The target is shikimate kinase from Cerasibacillus.

Target sequence: MTIVYLVGFMGSGKSTIAKRLSQLWNETYADTDQEIERMYEKKIPDIFIEQGESAFRDYESKVLKNLNEPIIATGGGIVERKENIEWMKQNGTIIYLYASFHEISKRLKDDMNRPLWGHSLEKRKILYKKRQAMYEACADITVDTDEKDVETVIQDIMECLNKSCMYLASYREVIIKSKER

Starting minibinder sequence: SAEDHVAHLKAVYRAKHGIDLTDEQAYEKLGEILIVLYPGDSPESLALLRAVAEKLAEIRRAQ

Folding the sequences together gives this model.
Amino acid sequence: MTIVYLVGFMGSGKSTIAKRLSQLWNETYADTDQEIERMYEKKIPDIFIEQGESAFRDYESKVLKNLNEPIIATGGGIVERKENIEWMKQNGTIIYLYASFHEISKRLKDDMNRPLWGHSLEKRKILYKKRQAMYEACADITVDTDEKDVETVIQDIMECLNKSCMYLASYREVIIKSKER
Amino acid sequence: SAEDHVAHLKAVYRAKHGIDLTDEQAYEKLGEILIVLYPGDSPESLALLRAVAEKLAEIRRAQ
């Protein structure tokens, strides 16, 4: 079975979508950030503090290559290393969960005080633009999540997979059954 | 806590680089770490980012 990799900026809903796909397909899913913390028995901020970004990216690449779940939610920075992109292209289908910067800011607002969010906006916008280009370049499928609920995004993912997949039989069977009901 | 991570970050910067970060510098660096590595829907990570942002705003208002 070909792996489905979800990529996208923080707040795009990768973990939520991965969980819902796993429930719909009766398959397992993994989250690379959660697996890093489990495997190295350390919280990600502490990895950065103690060992720096380069060490974290090494762990991220190693975890990515060791995961074999059918559905994998990736960290927002997975695309920072070309080797990760090449691995995902070789082992599965890359789905970019697109959300506009406006939507990302809106979704994160309830978890952050509005005045505090505003002062960090410039740094996030620069990172968003850089990573948007990387996600777009690597993705096999782009799904727009703006102003859509989770169920609509799931339907869009399944339709895109059905159109582009000739040999993803397990996903195709689920899509056919969903449409018959 | 945010304070615990900042104390840890300051200790590492002194030991590894010989640099005594100010509180503002330490909170800025912690915020950059959280923005780059932000886990998906982890309430813990979001709460930490919020605490860092609140403290940084407080420090800047005092200046």

All structures here are models, and every effect on binding is a prediction from scoring them rather than a measurement.

## Variant 1

The binder mutation p.Val36Phe, in helix 2, scores level with the starting design, which remains the running best. Valine has no steady partner, whereas the phenylalanine ring reaches target Ser120, Lys123, Arg124 and Leu127. The added contact brings no predicted benefit.

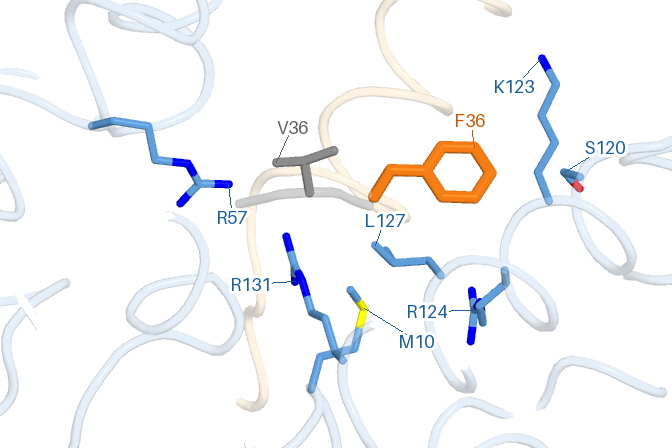
Close-up of p.Val36Phe near target Ser120, Lys123, Arg124 and Leu127, with the old side chain gray, the new one orange and target residues blue. These views use one predicted model apiece and draw its polar contacts as dashes; the discussion ignores those that don't recur across predictions.

## Variant 2

Combining p.Glu32Leu and p.Leu37Lys in helix 2 with p.Leu46Ile in helix 3 scores far below the running best. Binder Glu32 loses the charge that paired with target Lys123, and lysine replaces a leucine that lay against target Phe48. The variant cannot be placed reliably, so no mutation can be singled out.

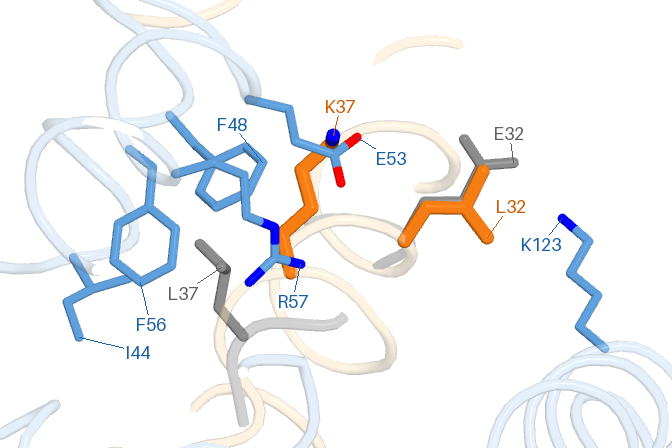
p.Leu37Lys and p.Glu32Leu laid onto the earlier pose, near target Phe48, Arg57 and Lys123.

## Variant 3

With p.Ile33Trp in helix 2, the design falls below the running best. Isoleucine touches target Phe48, and tryptophan extends to Ile49 as well. New hydrogen bonds form elsewhere, but binder Leu34 leaves target Pro45, suggesting that the bulky ring disturbs neighbouring packing.

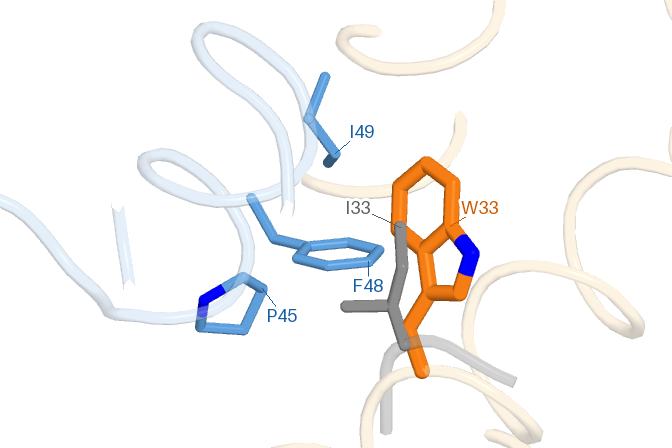
p.Ile33Trp with target Pro45, Phe48 and Ile49.

## Variant 4

The mutations p.Leu30Thr and p.Val36Ile in helix 2 and p.Ala57Leu in helix 3 together score far below the running best. The original residues make little or no contact, and the variant's placement is uncertain, leaving the drop unexplained.

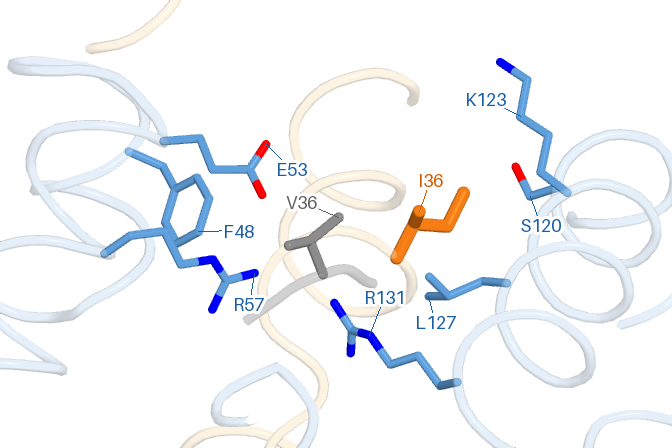
p.Val36Ile with target Phe48, Ser120, Lys123 and Leu127.

## Variant 5

In helix 3, p.Leu56Val scores about the same as the running best and is not kept. Valine meets target Trp117 where leucine had no stable contact, but this small hydrophobic addition apparently matters little.

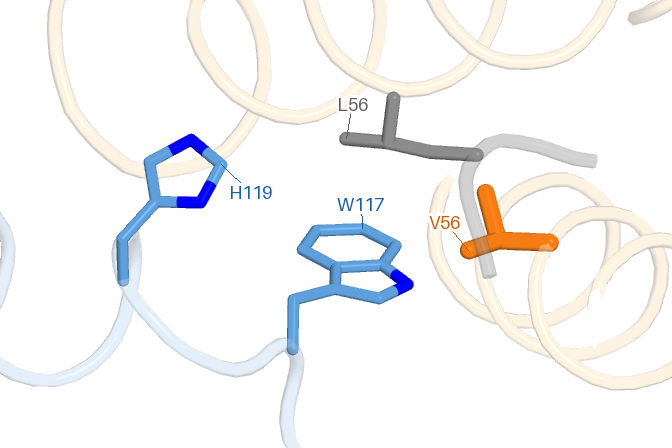
p.Leu56Val with target Trp117 and His119.

## Variant 6

Pairing p.Val12Phe in helix 1 with p.Ala57Leu in helix 3 scores below the running best. Phenylalanine keeps valine's contact with target Ile49 and adds Glu50, while leucine firms up a marginal contact with target Leu116. However, binder Arg50 now approaches target Lys109, and binder Leu34 loses target Pro45. Repulsion between those positive charges may offset the added packing.

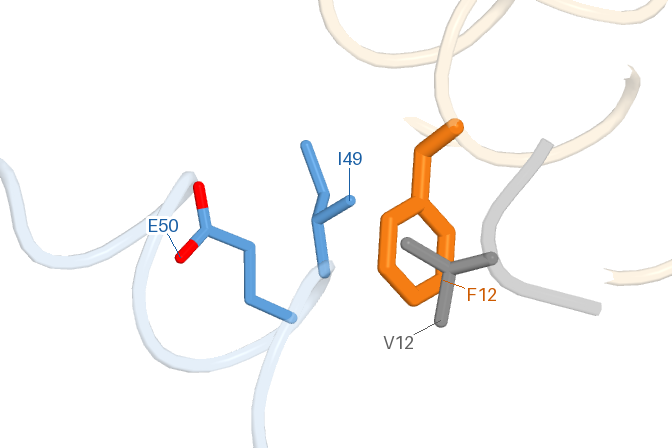
p.Val12Phe with target Ile49 and Glu50.

## Variant 7

Together, p.Val36Leu in helix 2 and p.Ala57Glu in helix 3 score above the running best, and both are carried forward. Unlike valine, binder Leu36 reaches target Ser120, Lys123 and Arg124, plausibly resting on the nonpolar stems of the basic residues. Binder Glu57 lies against target Leu116, which alanine only grazed, and binder Leu56 joins it there. Phenylalanine at position 36 reached the same patch without benefit, so contact there alone does not explain the gain.

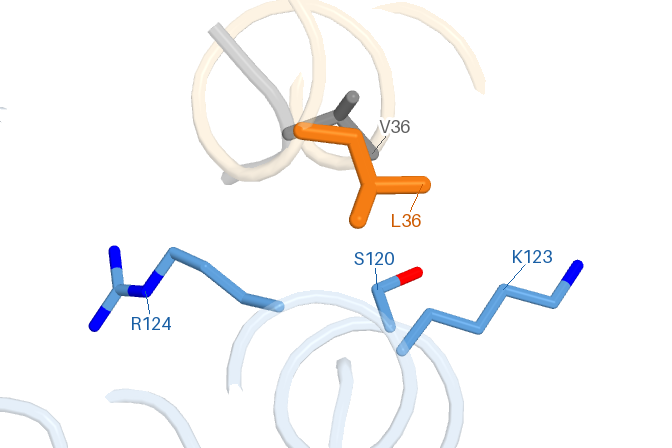
p.Val36Leu near target Ser120, Lys123 and Arg124, with the old binder laid onto the new pose.

## Variant 8

The helix 1 mutation p.His8Arg scores above the running best and is retained. Histidine touches target Asp46, Ile49 and Glu50 and hydrogen-bonds to Glu50. Arginine gives up Ile49 in this model but forms salt bridges with both acidic residues. Its long, positively charged side chain probably suits this patch better than a mostly neutral histidine.

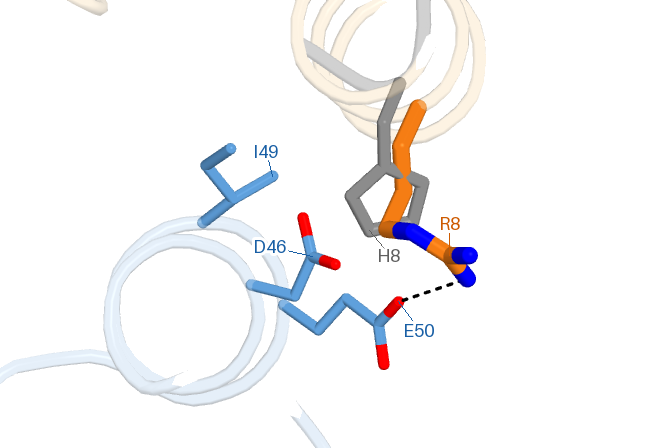
p.His8Arg with target Asp46, Ile49 and Glu50.

## Variant 9

Introducing p.Glu28Tyr in helix 2 puts the design below the running best. Tyrosine meets target Leu116 and His119, where glutamate had no steady contact. Meanwhile, binder Val52 and Ala53 both lose target Trp117, so the new ring may come at the expense of helix 3 packing.

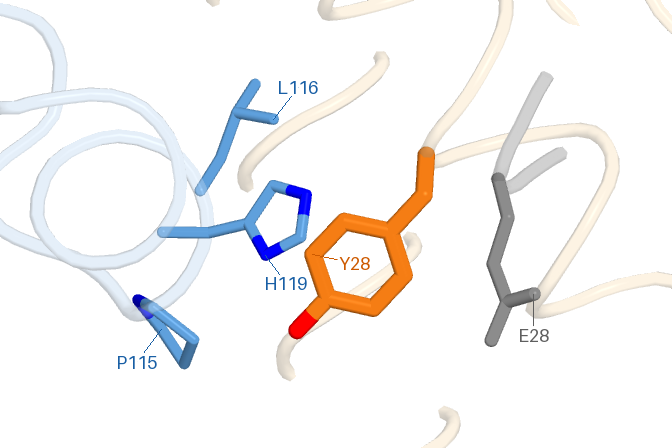
p.Glu28Tyr with target Pro115, Leu116 and His119.

## Variant 10

A variant carrying p.Lys16Gln in helix 1 and p.Leu37Phe in helix 2 scores below the running best. Lysine donates a hydrogen bond to the backbone of target Glu50, which the shorter glutamine only brushes. Phenylalanine retains leucine's contact with target Phe48. The lost bond is a plausible cause, although neither mutation is tested alone.

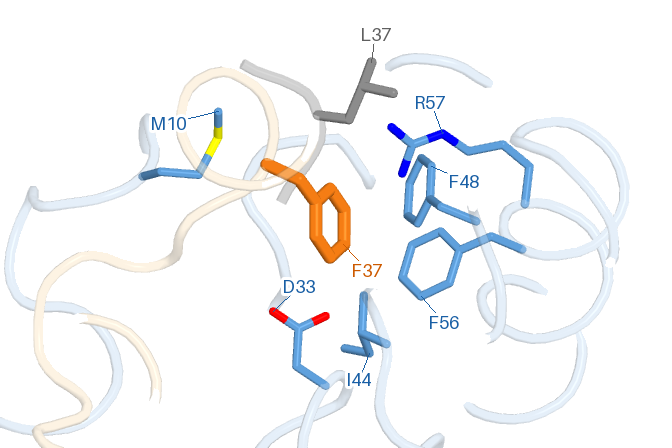
p.Leu37Phe near target Ile44, Phe48 and Phe56, with the old binder laid onto the new pose.

## Variant 11

The combination of p.Leu30Tyr and p.Ile35Val in helix 2 with p.Leu49Ala in helix 3 lands far below the running best. Tyrosine strengthens a faint contact with target Ile49. Valine keeps target Trp117 and makes a backbone hydrogen bond to Arg124, but loses isoleucine's packing against Met112, Ser120 and Arg124. Alanine scarcely reaches target Trp117, whereas leucine covered it along with Asp111 and Met112. Shrinking both side chains probably leaves this largely hydrophobic surface underfilled.

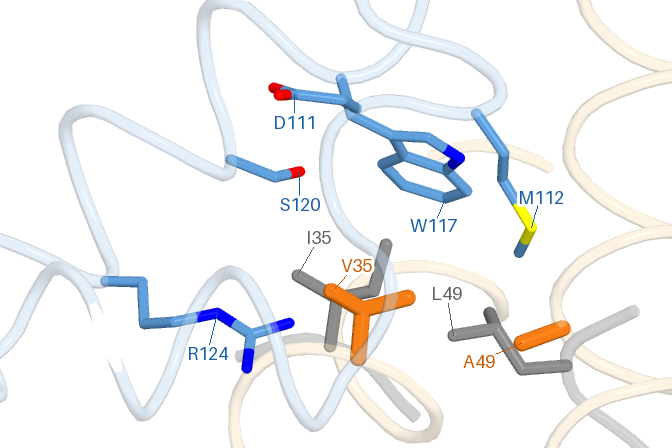
p.Ile35Val and p.Leu49Ala with target Asp111, Met112, Trp117 and Arg124.

## Variant 12

With p.Leu37Lys in helix 2, p.Tyr38Trp in the following loop and p.Leu46Arg in helix 3, the design scores above the running best, and all three are kept. Tryptophan preserves tyrosine's contacts with target Asp33, Ile44 and Phe48, adds Pro45 and Phe56, and hydrogen-bonds to Asp33. Its larger ring and NH donor appear to suit a hydrophobic pocket with an acidic edge.

Binder Lys37 still lies against target Phe48, and the backbones of binder residues 37 and 38 hydrogen-bond to target Arg57. Binder Arg46 keeps target Leu108 and adds Asp111. The credit cannot be divided, but lysine at position 37, also present in variant 2, is evidently tolerated in this setting.

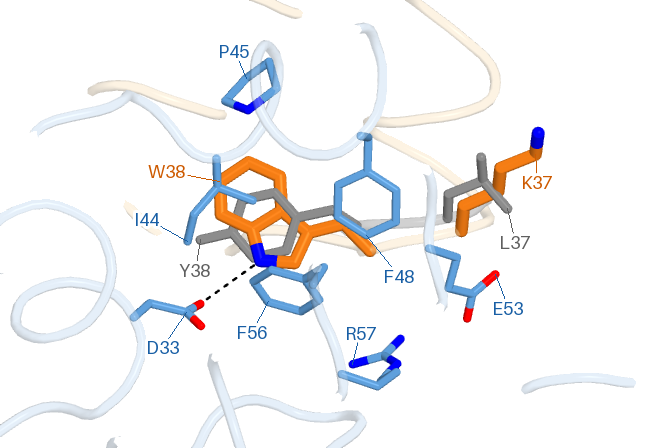
p.Tyr38Trp and p.Leu37Lys with target Asp33, Ile44, Pro45, Phe48, Phe56 and Arg57.

## Variant 13

Applying p.Arg8Gln in helix 1 with p.Leu48Phe and p.Glu57Ser in helix 3 drops the design far below the running best. Glutamine hydrogen-bonds to target Glu50 but cannot replace arginine's salt bridges to Asp46 and Glu50. Serine forfeits the bridge that binder Glu57 makes with target Arg114 in the running best. Phenylalanine, like leucine, touches target Pro45. Losing these charge pairs probably outweighs the salt bridges gained elsewhere.

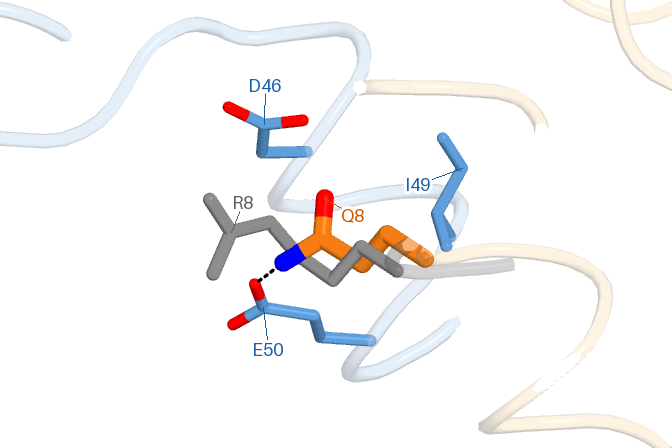
p.Arg8Gln with target Asp46, Ile49 and Glu50.

## Variant 14

On its own, p.Leu9Phe in helix 1 scores far below the running best. Both side chains contact target Ile49, but with phenylalanine, binder His5, Arg8 and Val12 lose their packing against target Pro45, Asp46 and Ile49, respectively. The ring seems too bulky for the helix to sit closely.

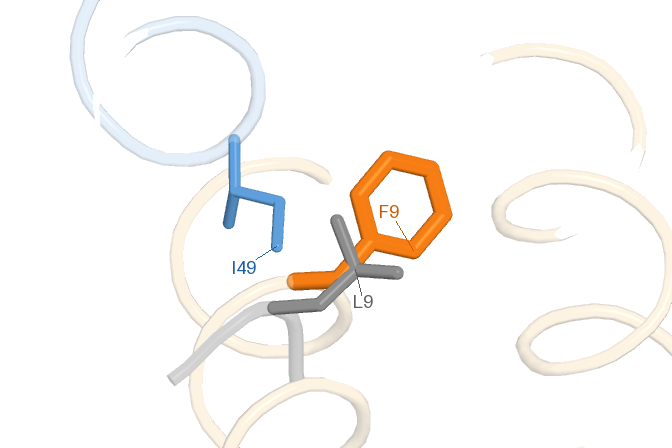
p.Leu9Phe with target Ile49.

## Variant 15

The set of p.Leu30Ile and p.Leu36Gln in helix 2 and p.Leu49Ser in helix 3 scores far below the running best. Isoleucine rests more firmly on target Ile49, but glutamine leaves target Lys123 and Arg124, and serine leaves target Asp111 and Trp117. Both polar replacements make only glancing contacts and the binder shifts, suggesting that these leucines help hold it in place.

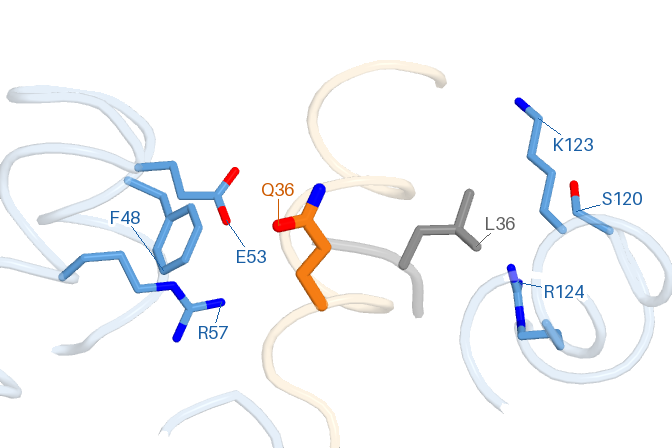
p.Leu36Gln with target Phe48, Arg57, Lys123 and Arg124.

## Variant 16

Combining p.Leu9Lys in helix 1 with p.Leu48Val and p.Leu56Met in helix 3 gives a design far below the running best. The leucines contact target Ile49, Pro45 and the Leu116–Trp117 pair, respectively. Placing a charge beside target Ile49 may be costly, but without a dependable model of this complex the cause remains open.

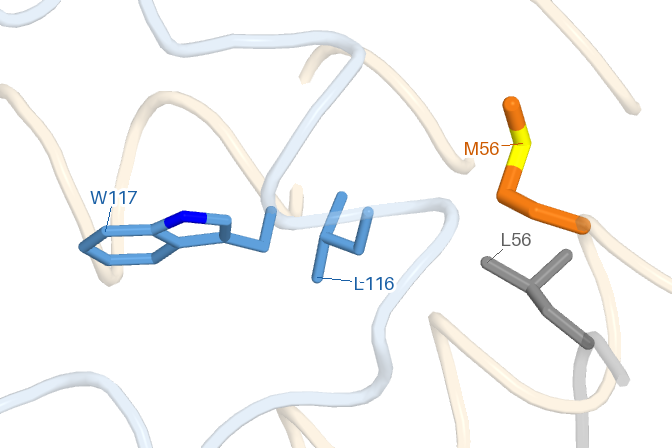
p.Leu56Met with target Leu116 and Trp117.

## Final design

The overall best is variant 12, which carries p.His8Arg, p.Val36Leu, p.Leu37Lys, p.Tyr38Trp, p.Leu46Arg and p.Ala57Glu. It scores far above the starting design, and its interface is predicted with confidence.

Final sequence: SAEDHVARLKAVYRAKHGIDLTDEQAYEKLGEILILKWPGDSPESRALLRAVAEKLEEIRRAQ

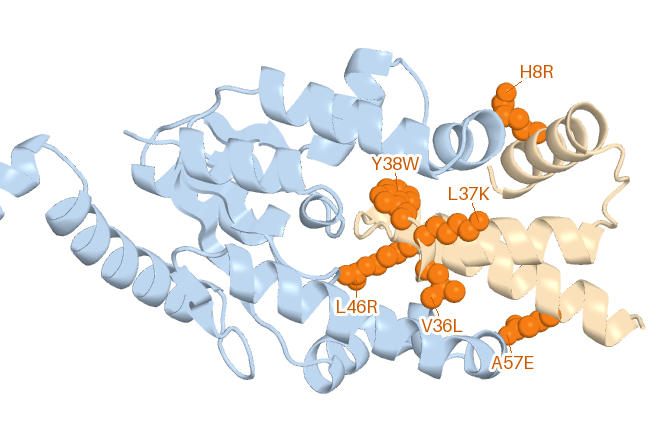
The final complex, with the target pale blue, the binder pale orange and side chains that differ from the start as orange spheres.

## What the predictions favor

On helix 1, the predictions favor arginine at binder position 8, opposite target Asp46 and Glu50, the only gain isolated by a single mutation. Aliphatic residues at binder positions 9 and 12 cover target Ile49, and lysine at 16 reaches the backbone of target Glu50.

Centrally, the models favor tryptophan at binder position 38, among target Asp33, Ile44, Pro45, Phe48 and Phe56, with binder Ile33 and Lys37 also against Phe48. Binder Ile35, Leu49, Val52, Ala53 and Leu56 supply nonpolar cover for target Trp117, while binder Leu36 rests on target Lys123 and Arg124. Complementary charges complete the interface: binder Glu44, Arg50 and Glu57 pair with target Lys43, Asp111 and Arg114, respectively. Several of these preferences rest on combined mutations or on modelled contacts alone.

The predictions disfavor aromatic residues at binder positions 9, 28 and 33, where the rings touch the target but other contacts are lost. With less certainty, they also argue against shrinking positions 35 and 49, making 36 or 49 polar, and removing the charges at 8, 16 and 57.